Nanobody design against an anti-sigma factor antagonist

The site on this anti-sigma factor antagonist, from a Bacteroidota bacterium, mixes oily helical surfaces with serines, threonines, asparagines and an arginine. A binder has to cover the nonpolar parts while leaving any polar group it buries with a hydrogen-bond partner. All structures and outcomes here are predictions from a model, with no experiment behind them.

Target sequence: MSFNPDLNMTYSQEQHGKVLVFRLEGSLMGDTTQQQFKETLLRLLDAGQKNFILDMSAVRNVNSSGLGSLITLFSRTRSAGGEFILAALPANVRNLLHITRLDTVFTIKESVAEALQSVQ

Starting nanobody: EVQLAESGGGLVEPGGSLRLSCAASGRTSDILRTGWGRQAPGKQRELVATIYIVGLTAYVDSVKGRFTISRDNAKNTVYLQMNSLKPEDTAVYYCNAFEIDSSGNSSSSWGQGTQVTVSS

Folding the sequences together gives this model.
């Protein structure tokens, strides 16, 4: 199986107090890597992590499967009493959330710094 | 390409109920969101109820508590249960599917529409 950087995602994570920040790169297209990312966050949530920030500044593309995963993570985090924040959206992703009306669902901040401030 | 077929419209007295159905066929794998729009005479079409692929629902204020959208994934069918119908609900109701493909391109498909008339 060949990898296409435009079709795959990678991520890194960094703890900031009670908040876990994930920096995403590439594309959220529902492939194996994106599914592993989703499962990782769900396990962290089950283990008691409640506050997540996704730094999306290096995200290139998102499809329906990728958006579905973000909705699931948002919903599960809210149900556990936590915060799930999308930060630093590229223009194309911001527009996609607007036309899908998910900009009224997600908590969105202009930067990771702003997102960190909002989670007290 | 997705194809949408509505049914269930009709004439009903104020306070009555109707259940609309929308069967989706063709290629459905890119659907993020299915919903119902309505267009009353002289007005623009408005989405009134939506359901995302992971089950998240949203409604406009004018129908909250009266309309319920649901989905049967095995039948690729979305339903709109409309209760406590009012004359202002009179409109042509259209099924809508919003898709995002593997390249991030979005598209919107509409069905043929079904007339709902609420009149004494």

Numbering runs sequentially along each chain and follows no antibody scheme. Every swap is in the nanobody, and each round is compared with the baseline, the best design up to that point.

Round 1 makes two CDR2 swaps, Y52V and V54S. Tyr52 rests against target Ile71 and Leu102 and hydrogen-bonds to the backbone of target Thr100, while Val54 covers target Gly68 and Ile71. The variant is far inferior by the score, and the model cannot place it with confidence. Shrinking both residues probably removes too much nonpolar cover, though their separate effects are unknown.

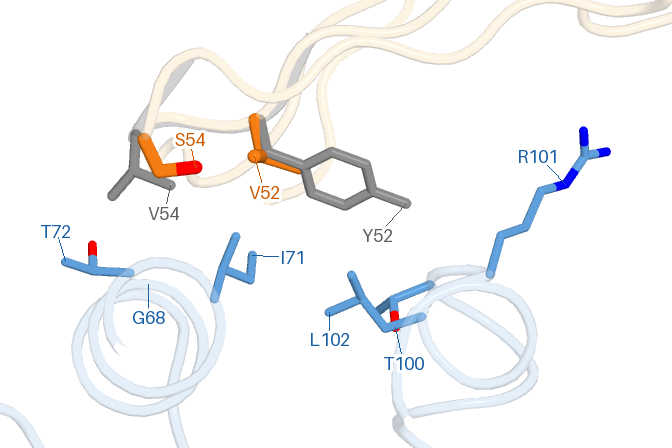
Y52V and V54S overlaid on the baseline pose near target Gly68, Ile71 and Leu102, with old side chains gray, new ones orange and target residues blue. Here and below, any dashes link polar atoms that lie close in one sampled model; a bond that most other predictions lack is treated as absent in the text.

Round 2 pairs Y52W, at the same tyrosine, with I53E, whose isoleucine lies against target Gly68. By the score this pair is also far inferior, and no reliable pose emerges. The larger indole may not fit, or the glutamate may put a charge where nothing balances it.

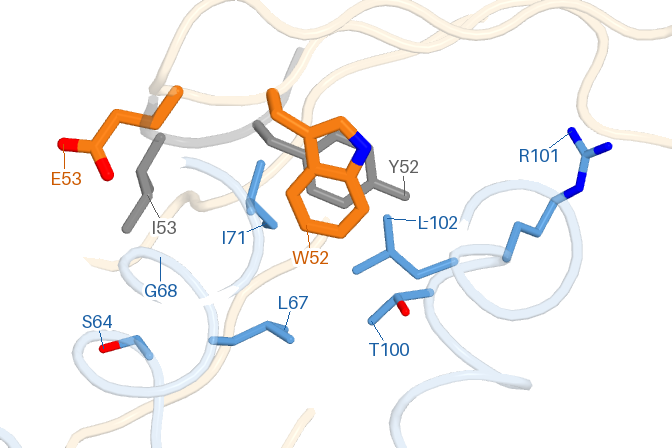
Y52W and I53E beside target Gly68, Ile71 and Leu102.

Round 3 tries T34I in CDR1, where the threonine has no lasting contact with the target. The score rates it superior, and it joins the baseline. Ile34 makes no steady contact either, so the interface does not explain the gain; better packing within the nanobody is one possibility.

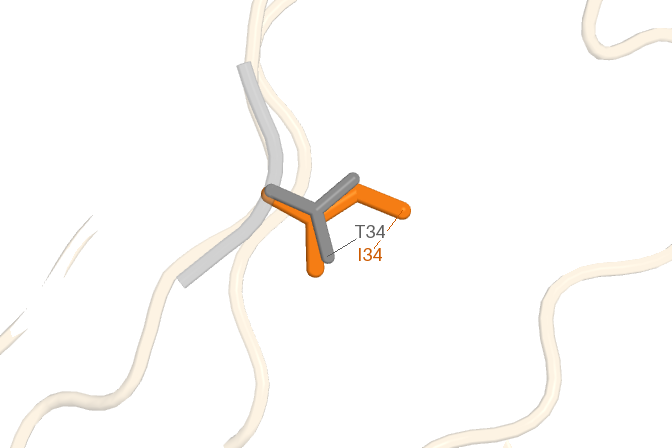
T34I, with no target residue near enough to show.

Round 4 is R33F, next door. Arg33 leans on target Thr100 and hydrogen-bonds to the backbone of target Ile99 and Thr100. The swap proves superior by the score and is kept. Phe33 gives up those bonds but stays against Thr100. It also removes a positive charge that sat near target Arg101 in the starting design, so relief of repulsion may contribute.

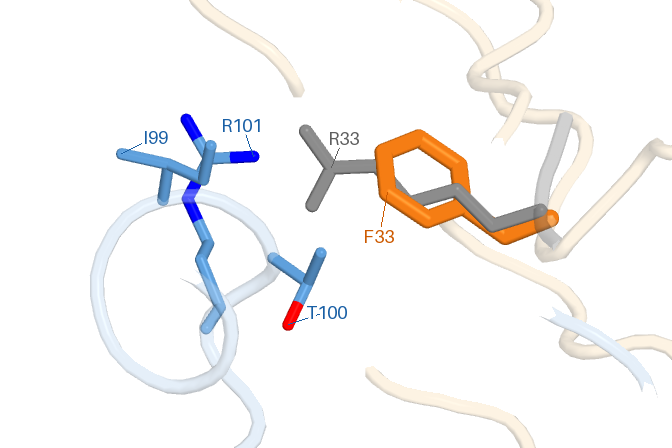
R33F with target Ile99, Thr100 and Arg101.

Round 5 tests F98Y in CDR3, where the phenylalanine sits on target Ile99 and Thr100. The score is essentially unchanged, and Phe98 stays. Tyrosine keeps both contacts and also reaches target Leu96, but its hydroxyl finds no partner on the target.

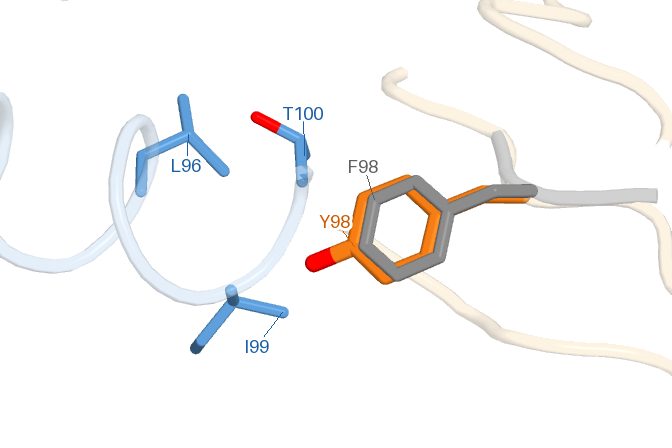
F98Y against target Leu96, Ile99 and Thr100.

Round 6 makes I100H in CDR3. The nanobody's Ile100 nestles against target Asn63, Ser64 and Leu96, and its backbone hydrogen-bonds with Ser64. The result is far inferior by the score. Histidine gains a bond to the backbone of target Val62, but one backbone link to Ser64 disappears. So do the bonds from nanobody Asp30 and Leu32 to Ser64, and the contact of Ile53 with target Gly68. The polar ring seems to unsettle the loops gathered around that serine.

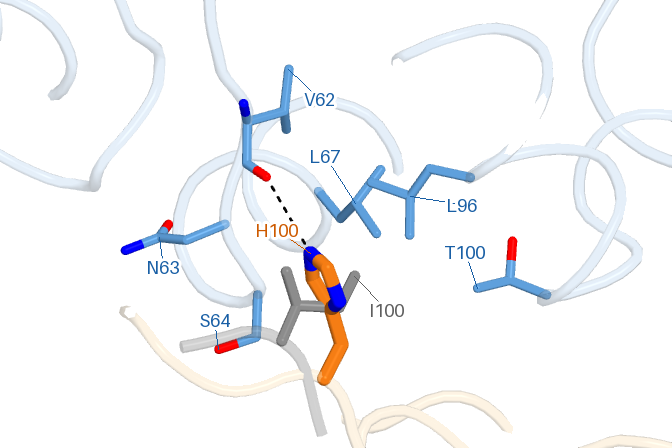
I100H among target Val62, Asn63, Ser64 and Leu96.

Round 7 combines I53N and A58L in CDR2. Ile53 touches target Gly68, whereas Ala58 has no steady contact. Together they are superior by the score, and both enter the baseline. Asn53 hydrogen-bonds to the backbone of target Ser64 and Leu58 reaches target Val105, although a backbone bond from nanobody Ser103 to target Asn61 is lost. The added polar anchor, the wider nonpolar contact or both could account for the gain.

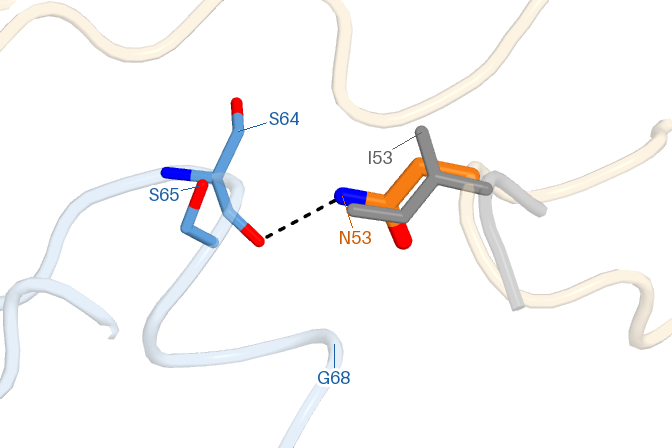
I53N near target Ser64, Ser65 and Gly68.

Round 8 tries V54Q at the valine covering target Gly68 and Ile71. The two designs score about level, so valine remains. Glutamine preserves both contacts and adds a hydrogen bond to target Thr72, which may only repay the cost of taking its amide out of water.

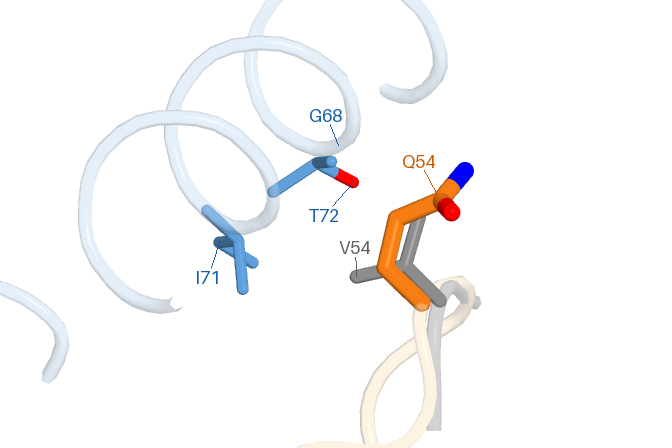
V54Q with target Gly68, Ile71 and Thr72.

Round 9 makes N105L at a CDR3 asparagine with no regular target contact. The score hardly moves, and the swap is dropped. Leucine also stays clear of the target, so its greasier side chain apparently has nothing there to cover.

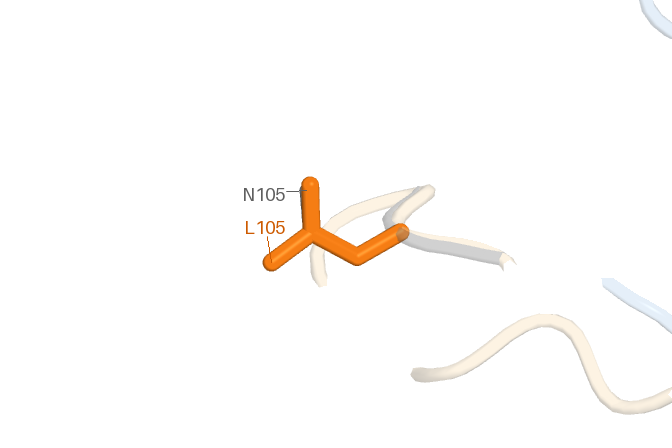
N105L, with no target residue close enough to draw.

Round 10 is Y52R, replacing the ring that lies on target Ile71 and Leu102 and bonds to the Thr100 backbone. This single swap is far inferior by the score and leaves the pose uncertain. A flexible, charged side chain is probably a poor match for the oily patch, particularly with target Arg101 nearby.

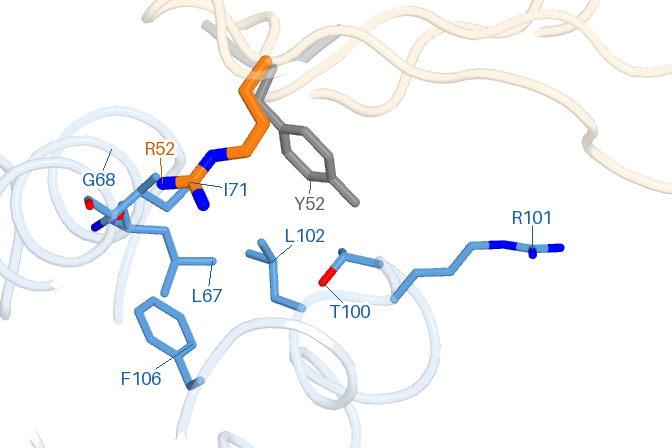
Y52R overlaid on the baseline pose near target Ile71, Arg101 and Leu102.

Round 11 tests S106H in CDR3, where the serine only grazes target Leu96 and Ile99. The variant is comparable by the score and is not adopted. Histidine makes fuller contact with both residues, but extra contact here evidently brings little.

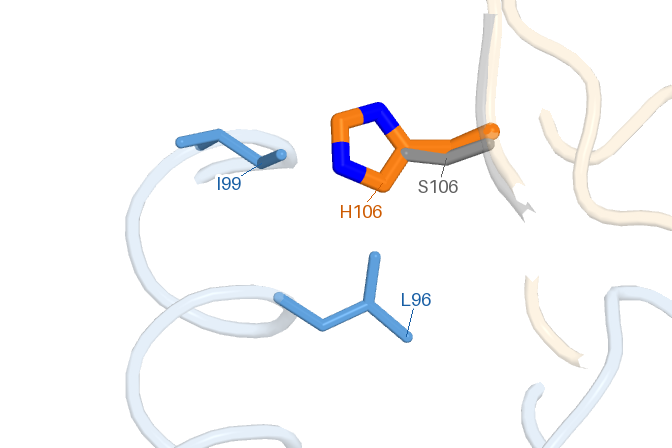
S106H beside target Leu96 and Ile99.

Round 12 makes Y52L, again at the tyrosine spanning target Ile71 and Leu102. The score finds it inferior. Leucine holds on to Leu102 but loses Ile71 and the hydrogen bond to target Thr100. Nonpolar character alone seems insufficient at this position.

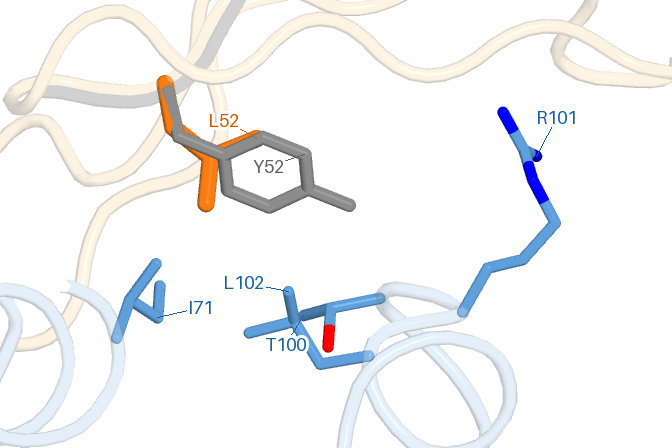
Y52L with target Ile71, Thr100 and Leu102.

Round 13 revisits F98Y on the current baseline, where Phe98 already touches target Leu96 as well as Ile99 and Thr100. Once more the score shows no real difference, and phenylalanine stays. Tyrosine makes the same contacts, suggesting that the shared ring does the work.

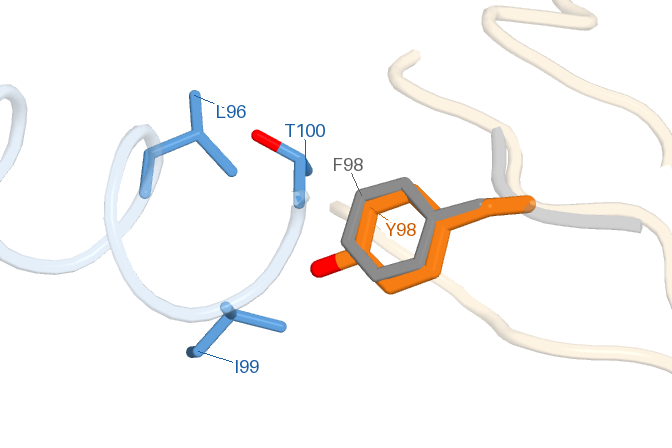
F98Y with target Leu96, Ile99 and Thr100.

Round 14 tries I31Q in CDR1, where the isoleucine just brushes target Ser64. It comes out inferior by the score. Glutamine contacts target Ser65 and bonds to its backbone, while nanobody Phe33 picks up target Ser64 and Leu67, and Leu58 picks up target Arg101. However, nanobody Asp30 and Leu32 lose their backbone bonds to Ser64, and Leu32 no longer rests on it. The loop appears to shift, trading its original grip for less useful contacts.

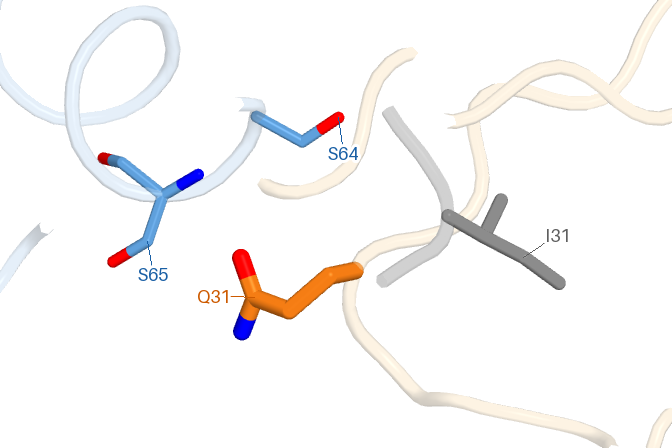
I31Q near target Ser64 and Ser65.

Round 15 makes L58E at the leucine touching target Val105. The variant is inferior by the score. The nanobody docks differently, with Glu58 against target Asn63 and Ser64 and hydrogen-bonded to the serine's side chain and backbone. A carboxylate likely suits the valine poorly, and its new bonds belong to a different pose.

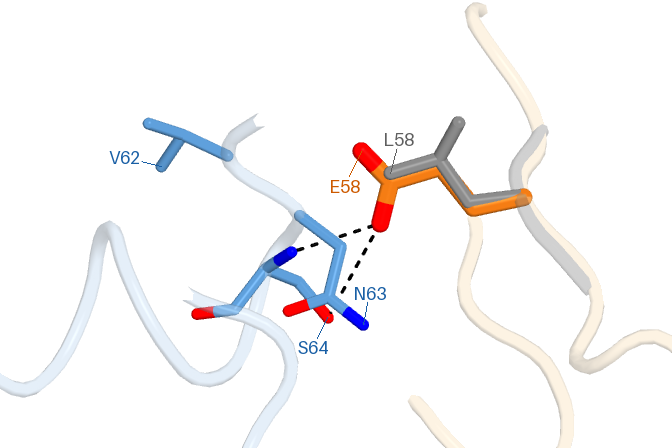
L58E near target Val62, Asn63 and Ser64, with the old binder overlaid on the new pose.

Round 16 tests D30N in CDR1, where the aspartate's backbone hydrogen-bonds to target Ser64. The score is much the same, and Asp30 is retained. Asparagine keeps the bond, as expected for a contact that does not use the side chain.

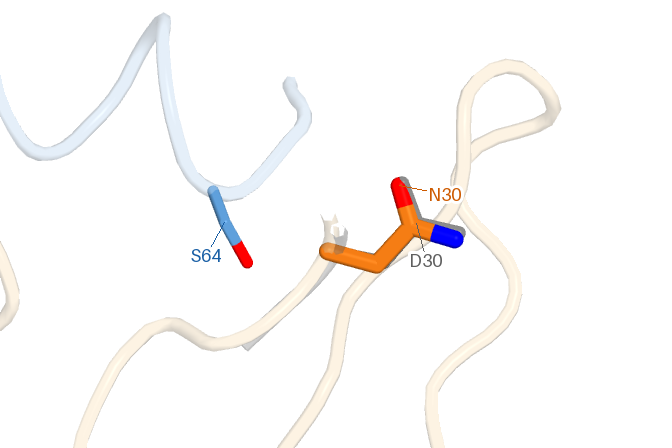
D30N beside target Ser64.

Round 17 joins F33L with I100D. Phe33 touches target Thr100, while the nanobody's Ile100 contacts target Asn63, Ser64 and Leu96 and bonds to Ser64 through its backbone. By the score the combination is far inferior. Leu33 still meets Thr100. Asp100 makes its own bonds to Ser64 but loses Leu96 and the original backbone pairing, and nanobody Asp30 and Leu32 lose their Ser64 bonds. The resemblance to I100H points toward the aspartate, though F33L is never tested alone.

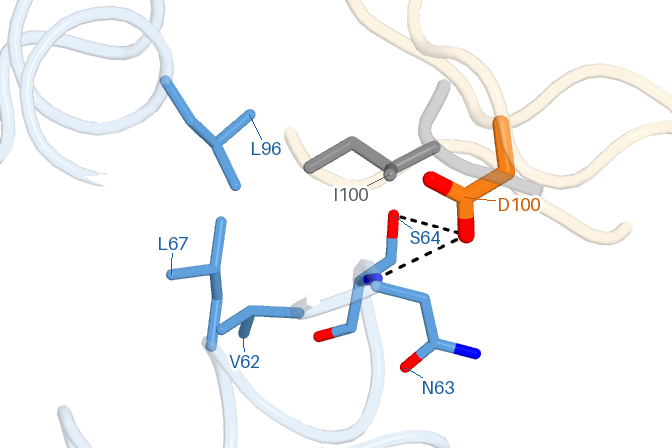
I100D among target Asn63, Ser64 and Leu96.

Round 18 is Y52F, removing the hydroxyl from the tyrosine that covers target Ile71 and Leu102 and bonds to the Thr100 backbone. The variant is on a par with the baseline by the score, so tyrosine stays. Phenylalanine loses the bond but keeps both nonpolar contacts, and nanobody Leu58 now touches target Arg101. Set beside Y52L, this suggests that the ring matters more than the hydroxyl.

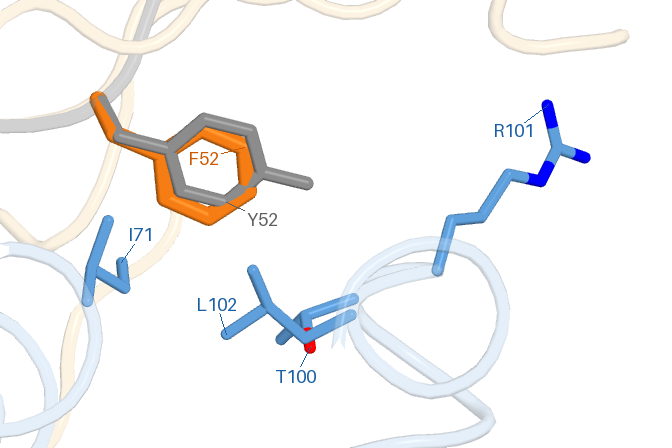
Y52F with target Ile71, Thr100 and Leu102.

Round 19 makes I31L at the isoleucine that skims target Ser64. The score is practically unaltered, and Ile31 remains. Leucine touches the serine just as lightly, and a similar nonpolar residue probably leaves the loop undisturbed.

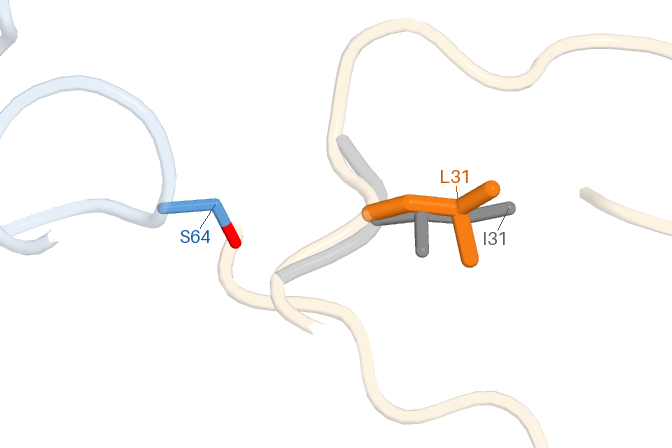
I31L near target Ser64.

The best design is the baseline set in round 7, carrying R33F, T34I, I53N and A58L. It is far superior to the start by the score, and its interface is predicted with confidence.

Final nanobody: EVQLAESGGGLVEPGGSLRLSCAASGRTSDILFIGWGRQAPGKQRELVATIYNVGLTLYVDSVKGRFTISRDNAKNTVYLQMNSLKPEDTAVYYCNAFEIDSSGNSSSSWGQGTQVTVSS

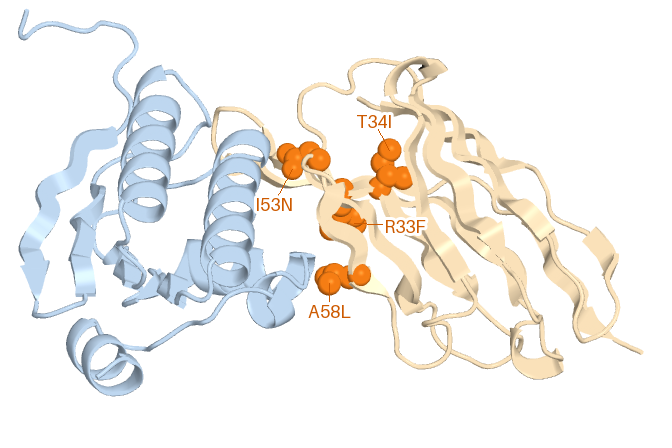
The final complex, with the target pale blue, the nanobody pale orange and side chains that differ from the start as orange spheres.

The predictions favor a binder that surrounds target Ser64 with hydrogen bonds and covers the neighbouring helices with nonpolar side chains. The backbones of nanobody Asp30, Leu32 and Ile100 supply those bonds, joined by Asn53. Position 100 does best with isoleucine against target Leu96, and position 31 with isoleucine or leucine. Position 52 needs a six-membered aromatic ring, tyrosine or phenylalanine, across target Ile71 and Leu102, and either ring also serves at 98. Phenylalanine is preferred to arginine at 33, and isoleucine to threonine at 34. Leu32 covers target Leu67 and Thr100, Val54 and Leu56 meet target Ile71, and Leu56 and Leu58 reach target Val105.

The models argue against arginine or leucine at 52, glutamate at 58 and polar replacements at 31 or 100. Extra contacts from 54 or 106 bring no clear benefit, and every variant that gains a hydrogen bond while losing the CDR1 backbone bonds to target Ser64 is predicted to be inferior.